The target was prephenate dehydrogenase from Paraferrimonas, possibly a single domain of it.

Target sequence: MATDTVLAQIRASLQTAYRQVHDADKTLEQLGQKGHANFGKIFKADQGFTAESNRFMPYLEEVVSDYDKLAASEQLDPEQLKPLVSKLGLLLNTLAQFKQQLSGAQKSQS

Starting nanobody, numbered sequentially along the chain: QVQLVETGGGLVQPGGSLRLSCTASGFTSSIAMMTWYRQAPGKQRELVAVIFPGIGFTNYTDSVRGRFTISRDNTKNMVYLQMNSLKPEDTAVYYCNVGSSGSWGQGTQVTVSS

Backbone model:
Amino acid sequence: MATDTVLAQIRASLQTAYRQVHDADKTLEQLGQKGHANFGKIFKADQGFTAESNRFMPYLEEVVSDYDKLAASEQLDPEQLKPLVSKLGLLLNTLAQFKQQLSGAQKSQS
Amino acid sequence: QVQLVETGGGLVQPGGSLRLSCTASGFTSSIAMMTWYRQAPGKQRELVAVIFPGIGFTNYTDSVRGRFTISRDNTKNMVYLQMNSLKPEDTAVYYCNVGSSGSWGQGTQVTVSS
Repeated sequence: MATDTVLAQIRASLQTAYRQVHDADKTLEQLGQKGHANFGKIFKADQGFTAESNRFMPYLEEVVSDYDKLAASEQLDPEQLKPLVSKLGLLLNTLAQFKQQLSGAQKSQS
Repeated sequence: QVQLVETGGGLVQPGGSLRLSCTASGFTSSIAMMTWYRQAPGKQRELVAVIFPGIGFTNYTDSVRGRFTISRDNTKNMVYLQMNSLKPEDTAVYYCNVGSSGSWGQGTQVTVSS
């Protein structure tokens, strides 16, 4: 796969992730305002992220920063690409799980 | 130390236009994300627009989509918010931010009044 095609696919995934991150962070803010327990960090220190936050947006910003560094190189450096893809995948999977947990909590399962 | 200065606010009639500017300084590296937020009296600060220049991506909150445009001058570390077709509900203090920093500028007041 050509370098430009890989970068375009990652860029498209990051653009899609933004909407999910924005919606998830809005929900987390609303839950906090209703007096629910303070949310811990989204990802643990050993999951590859340097950011530490109880919101998703700082983690998305980190992956976009990784993308900017990768895209500035003339060739796709595997040592930069692997952590980027791993963090992006973890972020997207966690966003999907978060959304599913909200749906289950609102719909009674009897 | 990151410093943010917002300018360009003012009083404008409904349907009017304003262009906000944000000058960011104190950076030693490139910035992945730039945002505009706004806060109306008695309300929480809300995201208005975001730009990720390196991936060519912009997005907007629904209430301003099609009326506001975020842009960046890459040569000057400046971010703009072009606001057209302004409505009274756009009245707020507008803030820019860079990255996920906890620092905010003073903001610039936008008042849309008939």

All structures and outcomes here were computed, and none has been tested by experiment.

## Variant 1: I55P and G56R

In the binder's CDR2, Ile55 lay against target Arg11, Leu14, Val64 and Tyr67 and made a backbone hydrogen bond to Gln15, which binder Gly56 only grazed. According to the structural model, I55P with G56R decreased binding relative to the starting design, which remained the current lead. No reliable pose emerged. Proline may have disturbed the packing or backbone, but the two substitutions could not be judged separately.

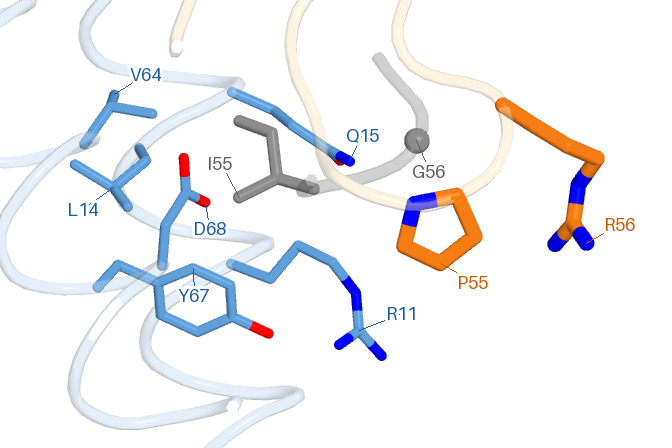
I55P and G56R overlaid on the earlier pose near target Arg11, Leu14, Gln15 and Tyr67, with old side chains gray, new ones orange and target residues blue. In every panel, a dashed line is a polar contact in that particular model; the text counts only contacts that most of the models share.

## Variant 2: G99D

Binder Gly99, in CDR3, brushed target Glu61. The G99D variant was predicted to leave the binder less able to bind, and was dropped. Its placement was uncertain, perhaps because aspartate brought a negative charge close to that glutamate.

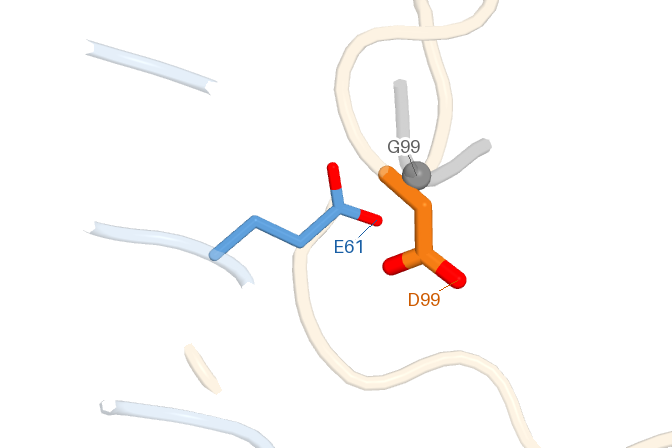
G99D beside target Glu61.

## Variant 3: G54R

Binder Gly54, in CDR2, had marginal contact with target Tyr67 and Asp68. The computed verdict on G54R was destabilizing for binding, so glycine stayed. The model found no dependable pose. Although arginine might have paired with Asp68, the loop may have needed glycine's flexibility or small size here.

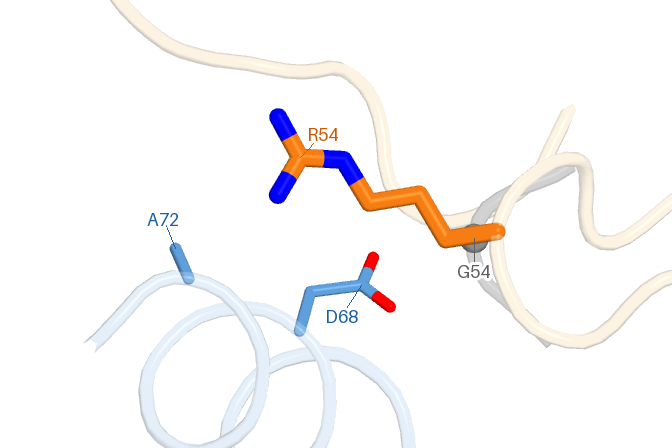
G54R with target Asp68 and Ala72.

## Variant 4: G99T

G99T replaced the binder glycine that skimmed target Glu61. In the model, it decreased binding and was not kept. The complex was poorly defined. Threonine is neutral, so charge repulsion could not explain this result, but its branching close to the backbone may have suited the loop badly.

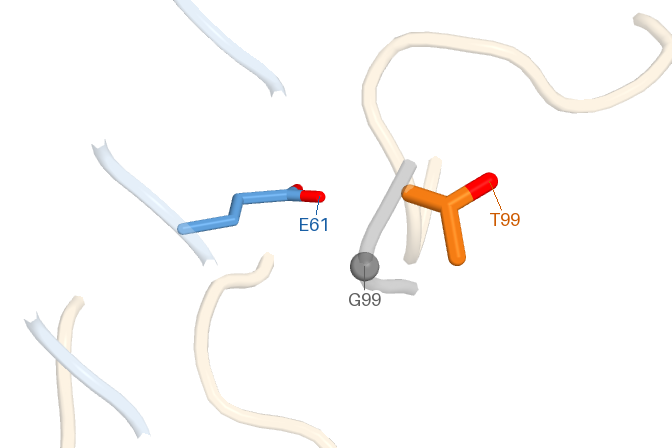
G99T beside target Glu61.

## Variant 5: I55R

Binder Ile55 rested on target Arg11, Leu14, Val64 and Tyr67. The I55R variant was expected to bind less well than the current lead and was set aside. No convincing pose was found. Arginine probably made a poor replacement on this largely hydrophobic patch, where it would also carry the same charge as Arg11.

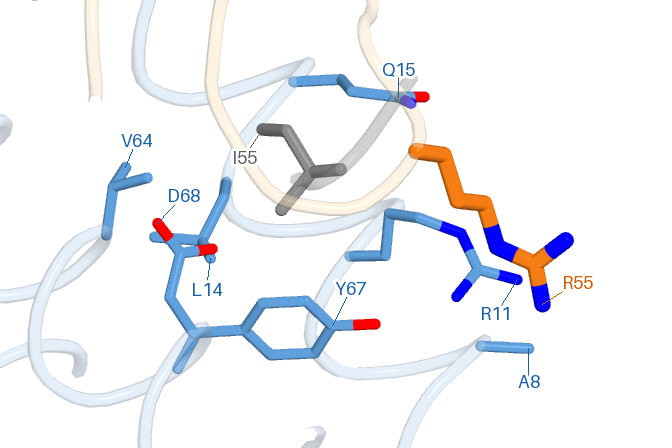
I55R overlaid on the earlier pose among target Arg11, Leu14, Val64 and Tyr67.

## Variant 6: A32M

Binder Ala32, in CDR1, sat against target Val64 and Ser65. The prediction classed A32M as destabilizing for binding, and alanine was retained. The binder could not be placed with confidence, possibly because methionine was too long for a spot so close to the target helix.

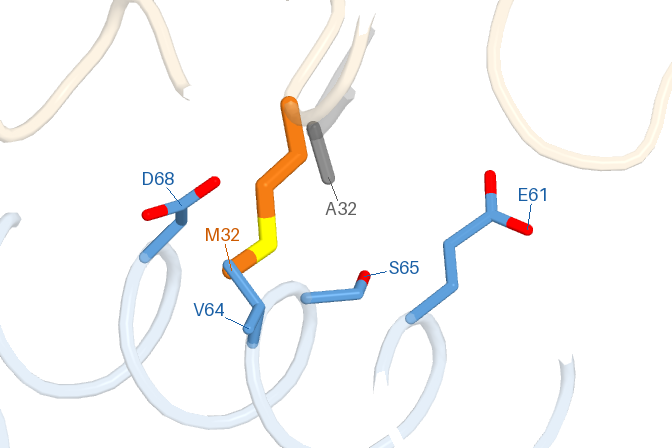
A32M overlaid on the earlier pose near target Glu61, Val64, Ser65 and Asp68.

## Variant 7: S100I

Binder Ser100, in CDR3, touched target Pro58 and hydrogen-bonded to Glu61 through both backbone and side chain. According to the model, S100I decreased binding, leaving the current lead unchanged. The pose was unresolved. Isoleucine has no hydroxyl, so the likely cost was the side-chain bond to Glu61.

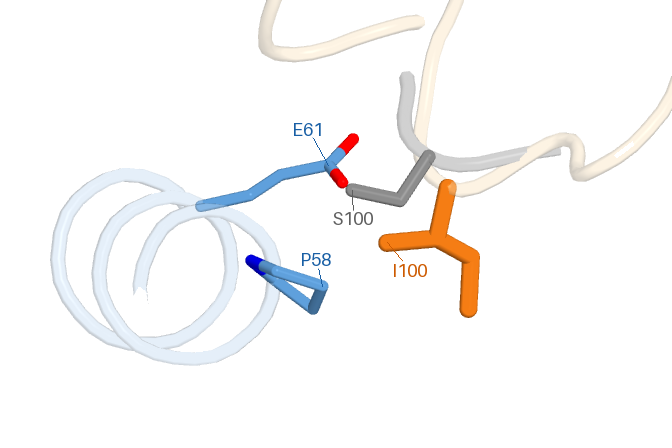
S100I with target Pro58 and Glu61.

## Variant 8: V50P and G56L

In CDR2, binder Val50 leaned on target Tyr18, while binder Gly56 scarcely reached Gln15. The variant combining V50P and G56L was predicted to be less able to bind and was discarded. It gave no reliable pose. Proline could have distorted the strand supporting CDR2, though the leucine may also have contributed.

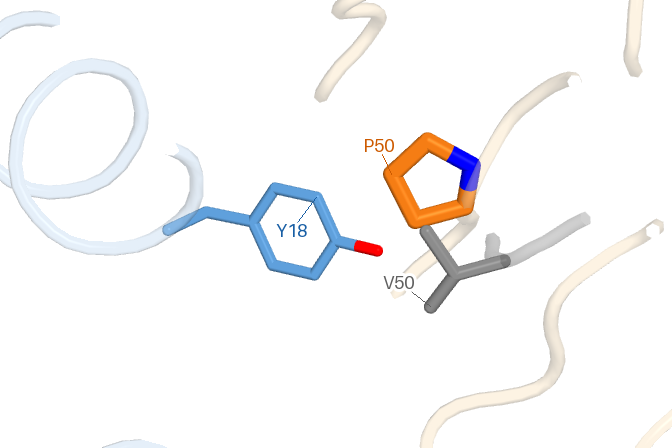
V50P beside target Tyr18.

## Variant 9: G56R

G56R was now made alone, at the binder glycine that grazed target Gln15. The computed verdict was strongly stabilizing for binding, and this variant became the current lead.

Arg56 packed against target Arg11 despite their like charges. Arginines can stack their flat guanidinium groups or lie together along their aliphatic stems, and such contact may have outweighed the repulsion. The result also pointed to I55P as the likely problem in the first variant.

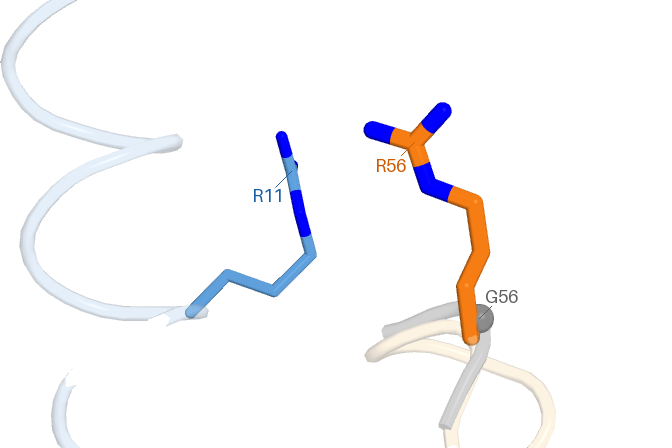
G56R beside target Arg11.

## Variant 10: S30R

Binder Ser30, in CDR1, made only glancing contact with target Ser65. In the structural model, S30R decreased binding relative to the current lead and was not carried forward. Arg30 just reached target Asp68 without forming a salt bridge, and binder Arg56 lost its packing against target Arg11. The substitution seemed to give up a useful contact for little return.

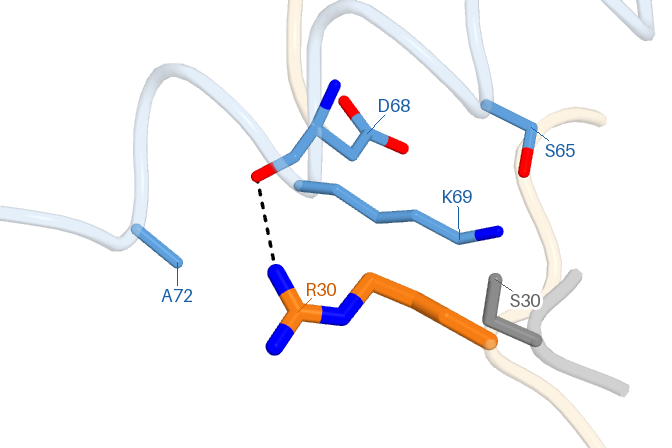
S30R near target Ser65, Asp68, Lys69 and Ala72.

## Variant 11: A32K

A32K changed the binder alanine nestled against target Val64 and Ser65. This variant was predicted to be much less able to bind and was dropped. No trustworthy pose remained. As with methionine, length was a plausible obstacle, and lysine also brought a charge toward the nonpolar Val64.

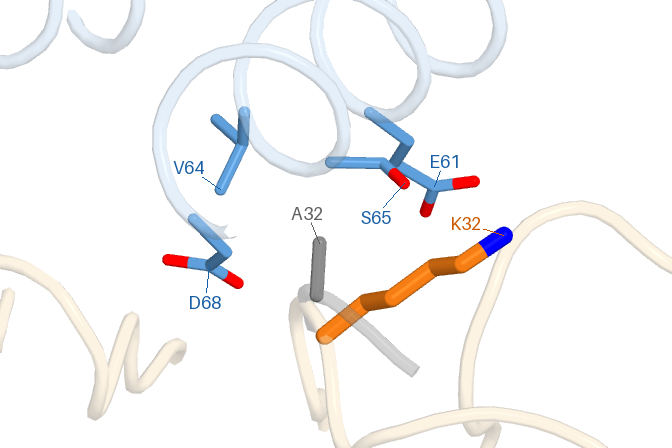
A32K with target Glu61, Val64, Ser65 and Asp68.

## Variant 12: V50S

Binder Val50 made nonpolar contact with target Tyr18. The model rated V50S strongly destabilizing for binding, so valine stayed. The binder's position became uncertain. A small polar serine probably covered the aromatic ring less well and may have given less support to CDR2.

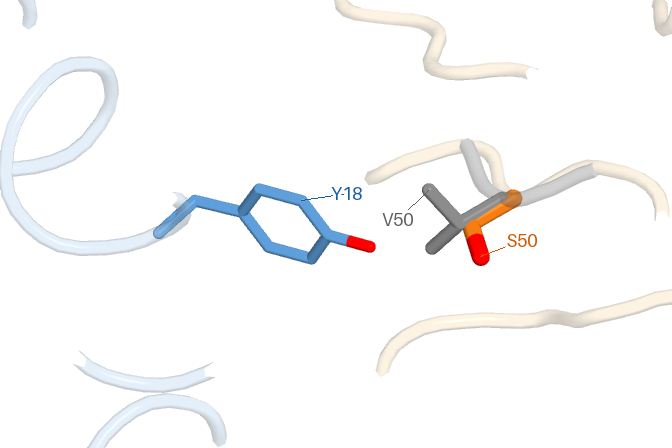
V50S overlaid on the earlier pose beside target Tyr18.

## Variant 13: I55S and F57L

In the current lead, binder Ile55 contacted target Arg11, Leu14, Gln15, Val64 and Tyr67, and binder Phe57 lay against Gln15 and Tyr18. According to the model, I55S with F57L greatly decreased binding, and neither was kept. There was no dependable pose. Both substitutions removed hydrophobic surface from CDR2, a likely cause, although their shares of the loss were unknown.

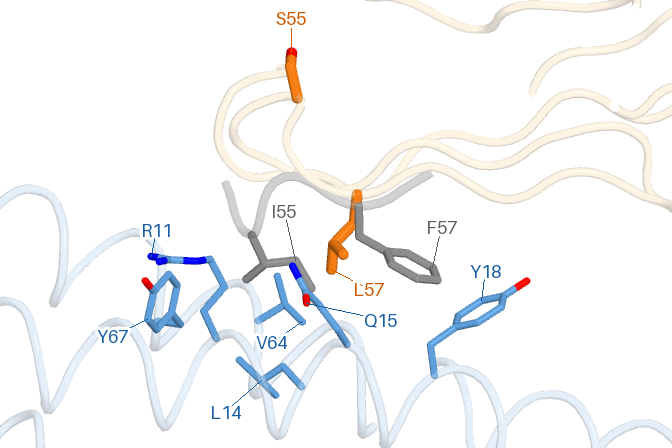
I55S and F57L overlaid on the earlier pose near target Leu14, Gln15, Tyr18, Val64 and Tyr67.

## Variant 14: F52Y

Binder Phe52, in CDR2, bridged target Tyr18 and Val64. The F52Y variant was expected to be far less able to bind and was set aside. It could not be placed reliably. Tyrosine adds only a hydroxyl, which suggested that the ring occupied a snug, nonpolar site with little tolerance for a polar tip.

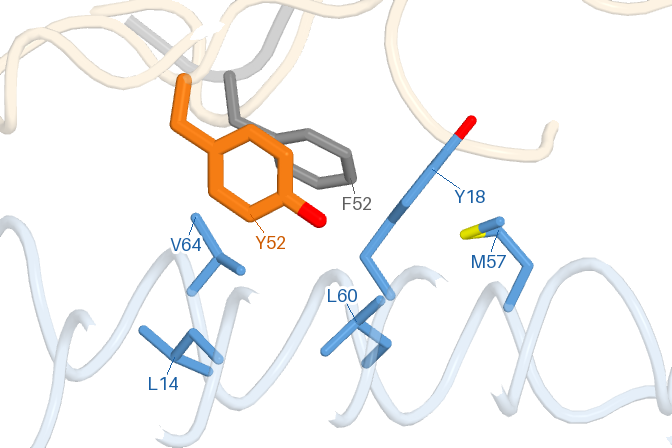
F52Y among target Leu14, Tyr18, Met57, Leu60 and Val64.

## Variant 15: A32V and M33K

In CDR1, binder Ala32 touched target Val64 and Ser65, and binder Met33 rested on target Met57 and Glu61. The computed verdict on A32V with M33K was stabilizing for binding, making this the current lead, with Arg56 retained.

Val32 kept alanine's contacts and also reached Glu61. Lys33 gave up Met57 but lay along Glu61 and formed a salt bridge with it, while binder Ile55 lost its packing against target Gln15. Compact valine may have fitted where longer side chains had not, and lysine complemented the glutamate's charge. Neither was tried alone, so the gain belonged to the pair.

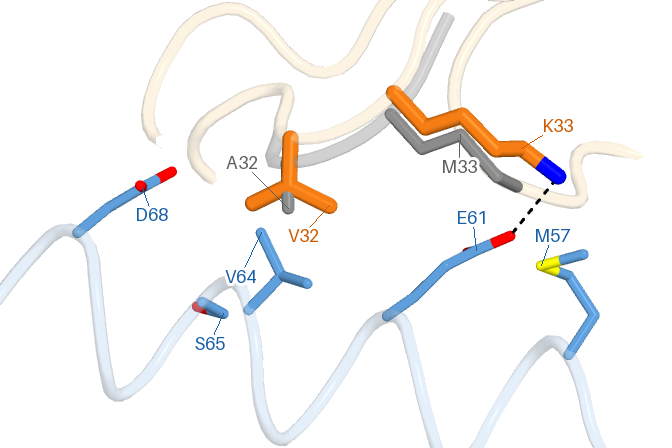
A32V and M33K with target Met57, Glu61, Val64, Ser65 and Asp68.

## Variant 16: F52G

F52G removed the binder ring that spanned target Tyr18 and Val64. In the model, it sharply decreased binding, and phenylalanine was retained. No credible pose was found. Glycine presumably left a gap, which together with F52Y suggested that this site needed bulk of a particular shape and a nonpolar character.

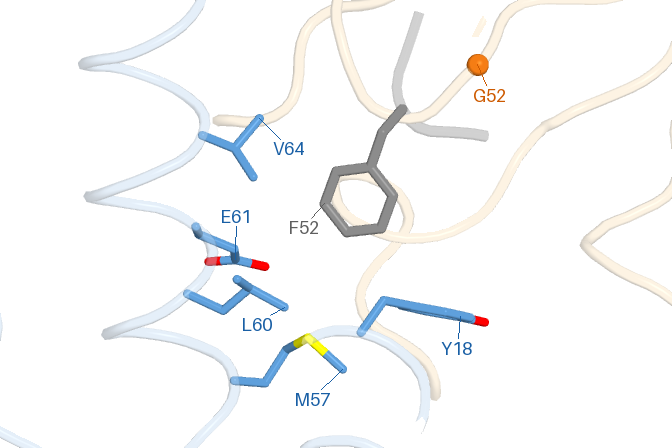
F52G among target Tyr18, Met57, Leu60, Glu61 and Val64.

## Variant 17: F52T and S100V

Binder Phe52 packed against target Tyr18 and Val64, and binder Ser100 hydrogen-bonded to target Glu61. The variant carrying F52T and S100V was predicted to be much less able to bind and was discarded. Its pose was undetermined. It lacked both the aromatic ring and the serine hydroxyl, and earlier single substitutions suggested that either loss could have hurt.

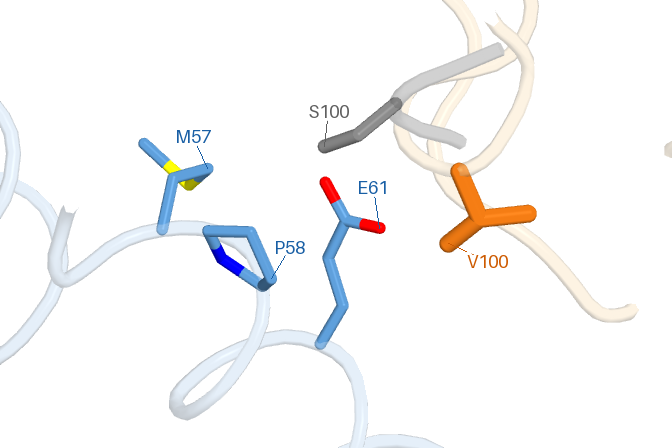
S100V overlaid on the earlier pose near target Met57, Pro58 and Glu61.

## Variant 18: G99N

Binder Gly99 still only brushed target Glu61. The prediction classed G99N as stabilizing for binding, and the variant became the current lead.

Asn99 also had little contact with Glu61, but binder Ile55 regained its packing against target Gln15. The local contacts did not explain the gain. Asparagine lacks aspartate's charge and threonine's branching near the backbone, and may have suited the loop better. Those residues had been tried before the substitutions at 32, 33 and 56, however, so the comparison was indirect.

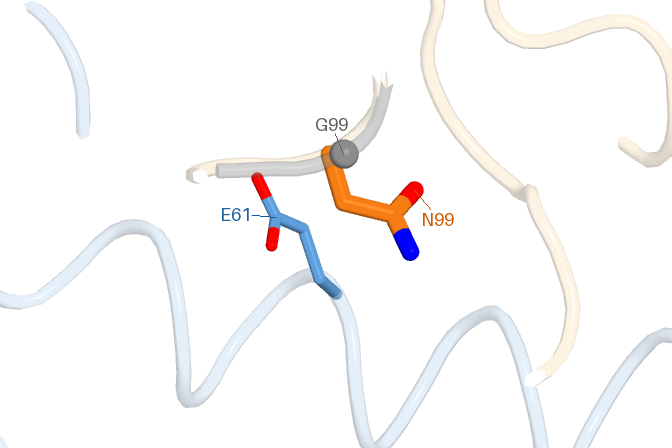
G99N beside target Glu61.

## Variant 19: S29G

Binder Ser29, in CDR1, had no persistent contact with the target. According to the structural model, S29G left binding essentially unaffected, and the current lead was kept. Gly29 made no lasting contact either, consistent with a position outside the interface.

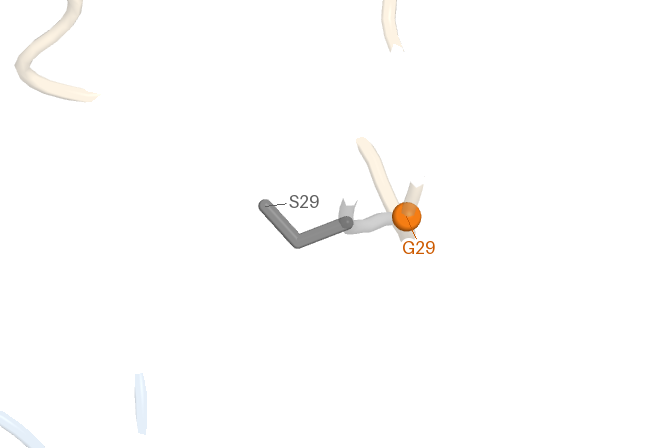
S29G, with no target residue near enough to be drawn.

## What the predictions favored

The best design was variant 18, carrying A32V, M33K, G56R and G99N. It had a confidently modelled interface and was predicted to bind far better than the starting nanobody.

Final sequence: QVQLVETGGGLVQPGGSLRLSCTASGFTSSIVKMTWYRQAPGKQRELVAVIFPGIRFTNYTDSVRGRFTISRDNTKNMVYLQMNSLKPEDTAVYYCNVNSSGSWGQGTQVTVSS

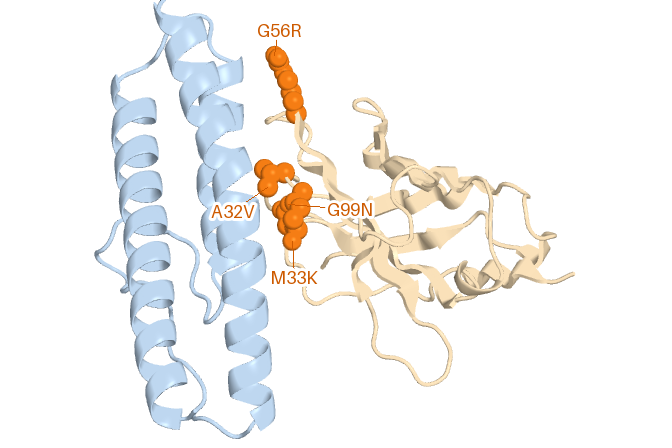
The final complex, with the target pale blue, the binder pale orange and the side chains that differ from the start as orange spheres.

On this helical surface, the predictions favored a hydrophobic CDR2. Binder Val50, Phe52 and Phe57 gathered around target Tyr18, with Phe52 also reaching Val64, while binder Ile55 covered target Arg11, Leu14, Gln15, Val64 and Tyr67. Arginine at binder position 56 gave the largest predicted gain, lying against target Arg11 and, in the final design, making a backbone hydrogen bond to Gln15.

Around target Glu61, the model favored polar partners: a salt bridge from binder Lys33, introduced together with the compact Val32, and hydrogen bonds from binder Ser100. Neutral asparagine was preferred at binder position 99, for reasons that remained unclear.

The predictions argued against shrinking or adding polarity to the binder's hydrophobic side chains at 50, 52 and 55, and against the proline-containing variants at 50 and 55. They also disfavored long side chains at 32, arginine at 30 or 54, aspartate or threonine at 99, and hydrophobic replacements for Ser100.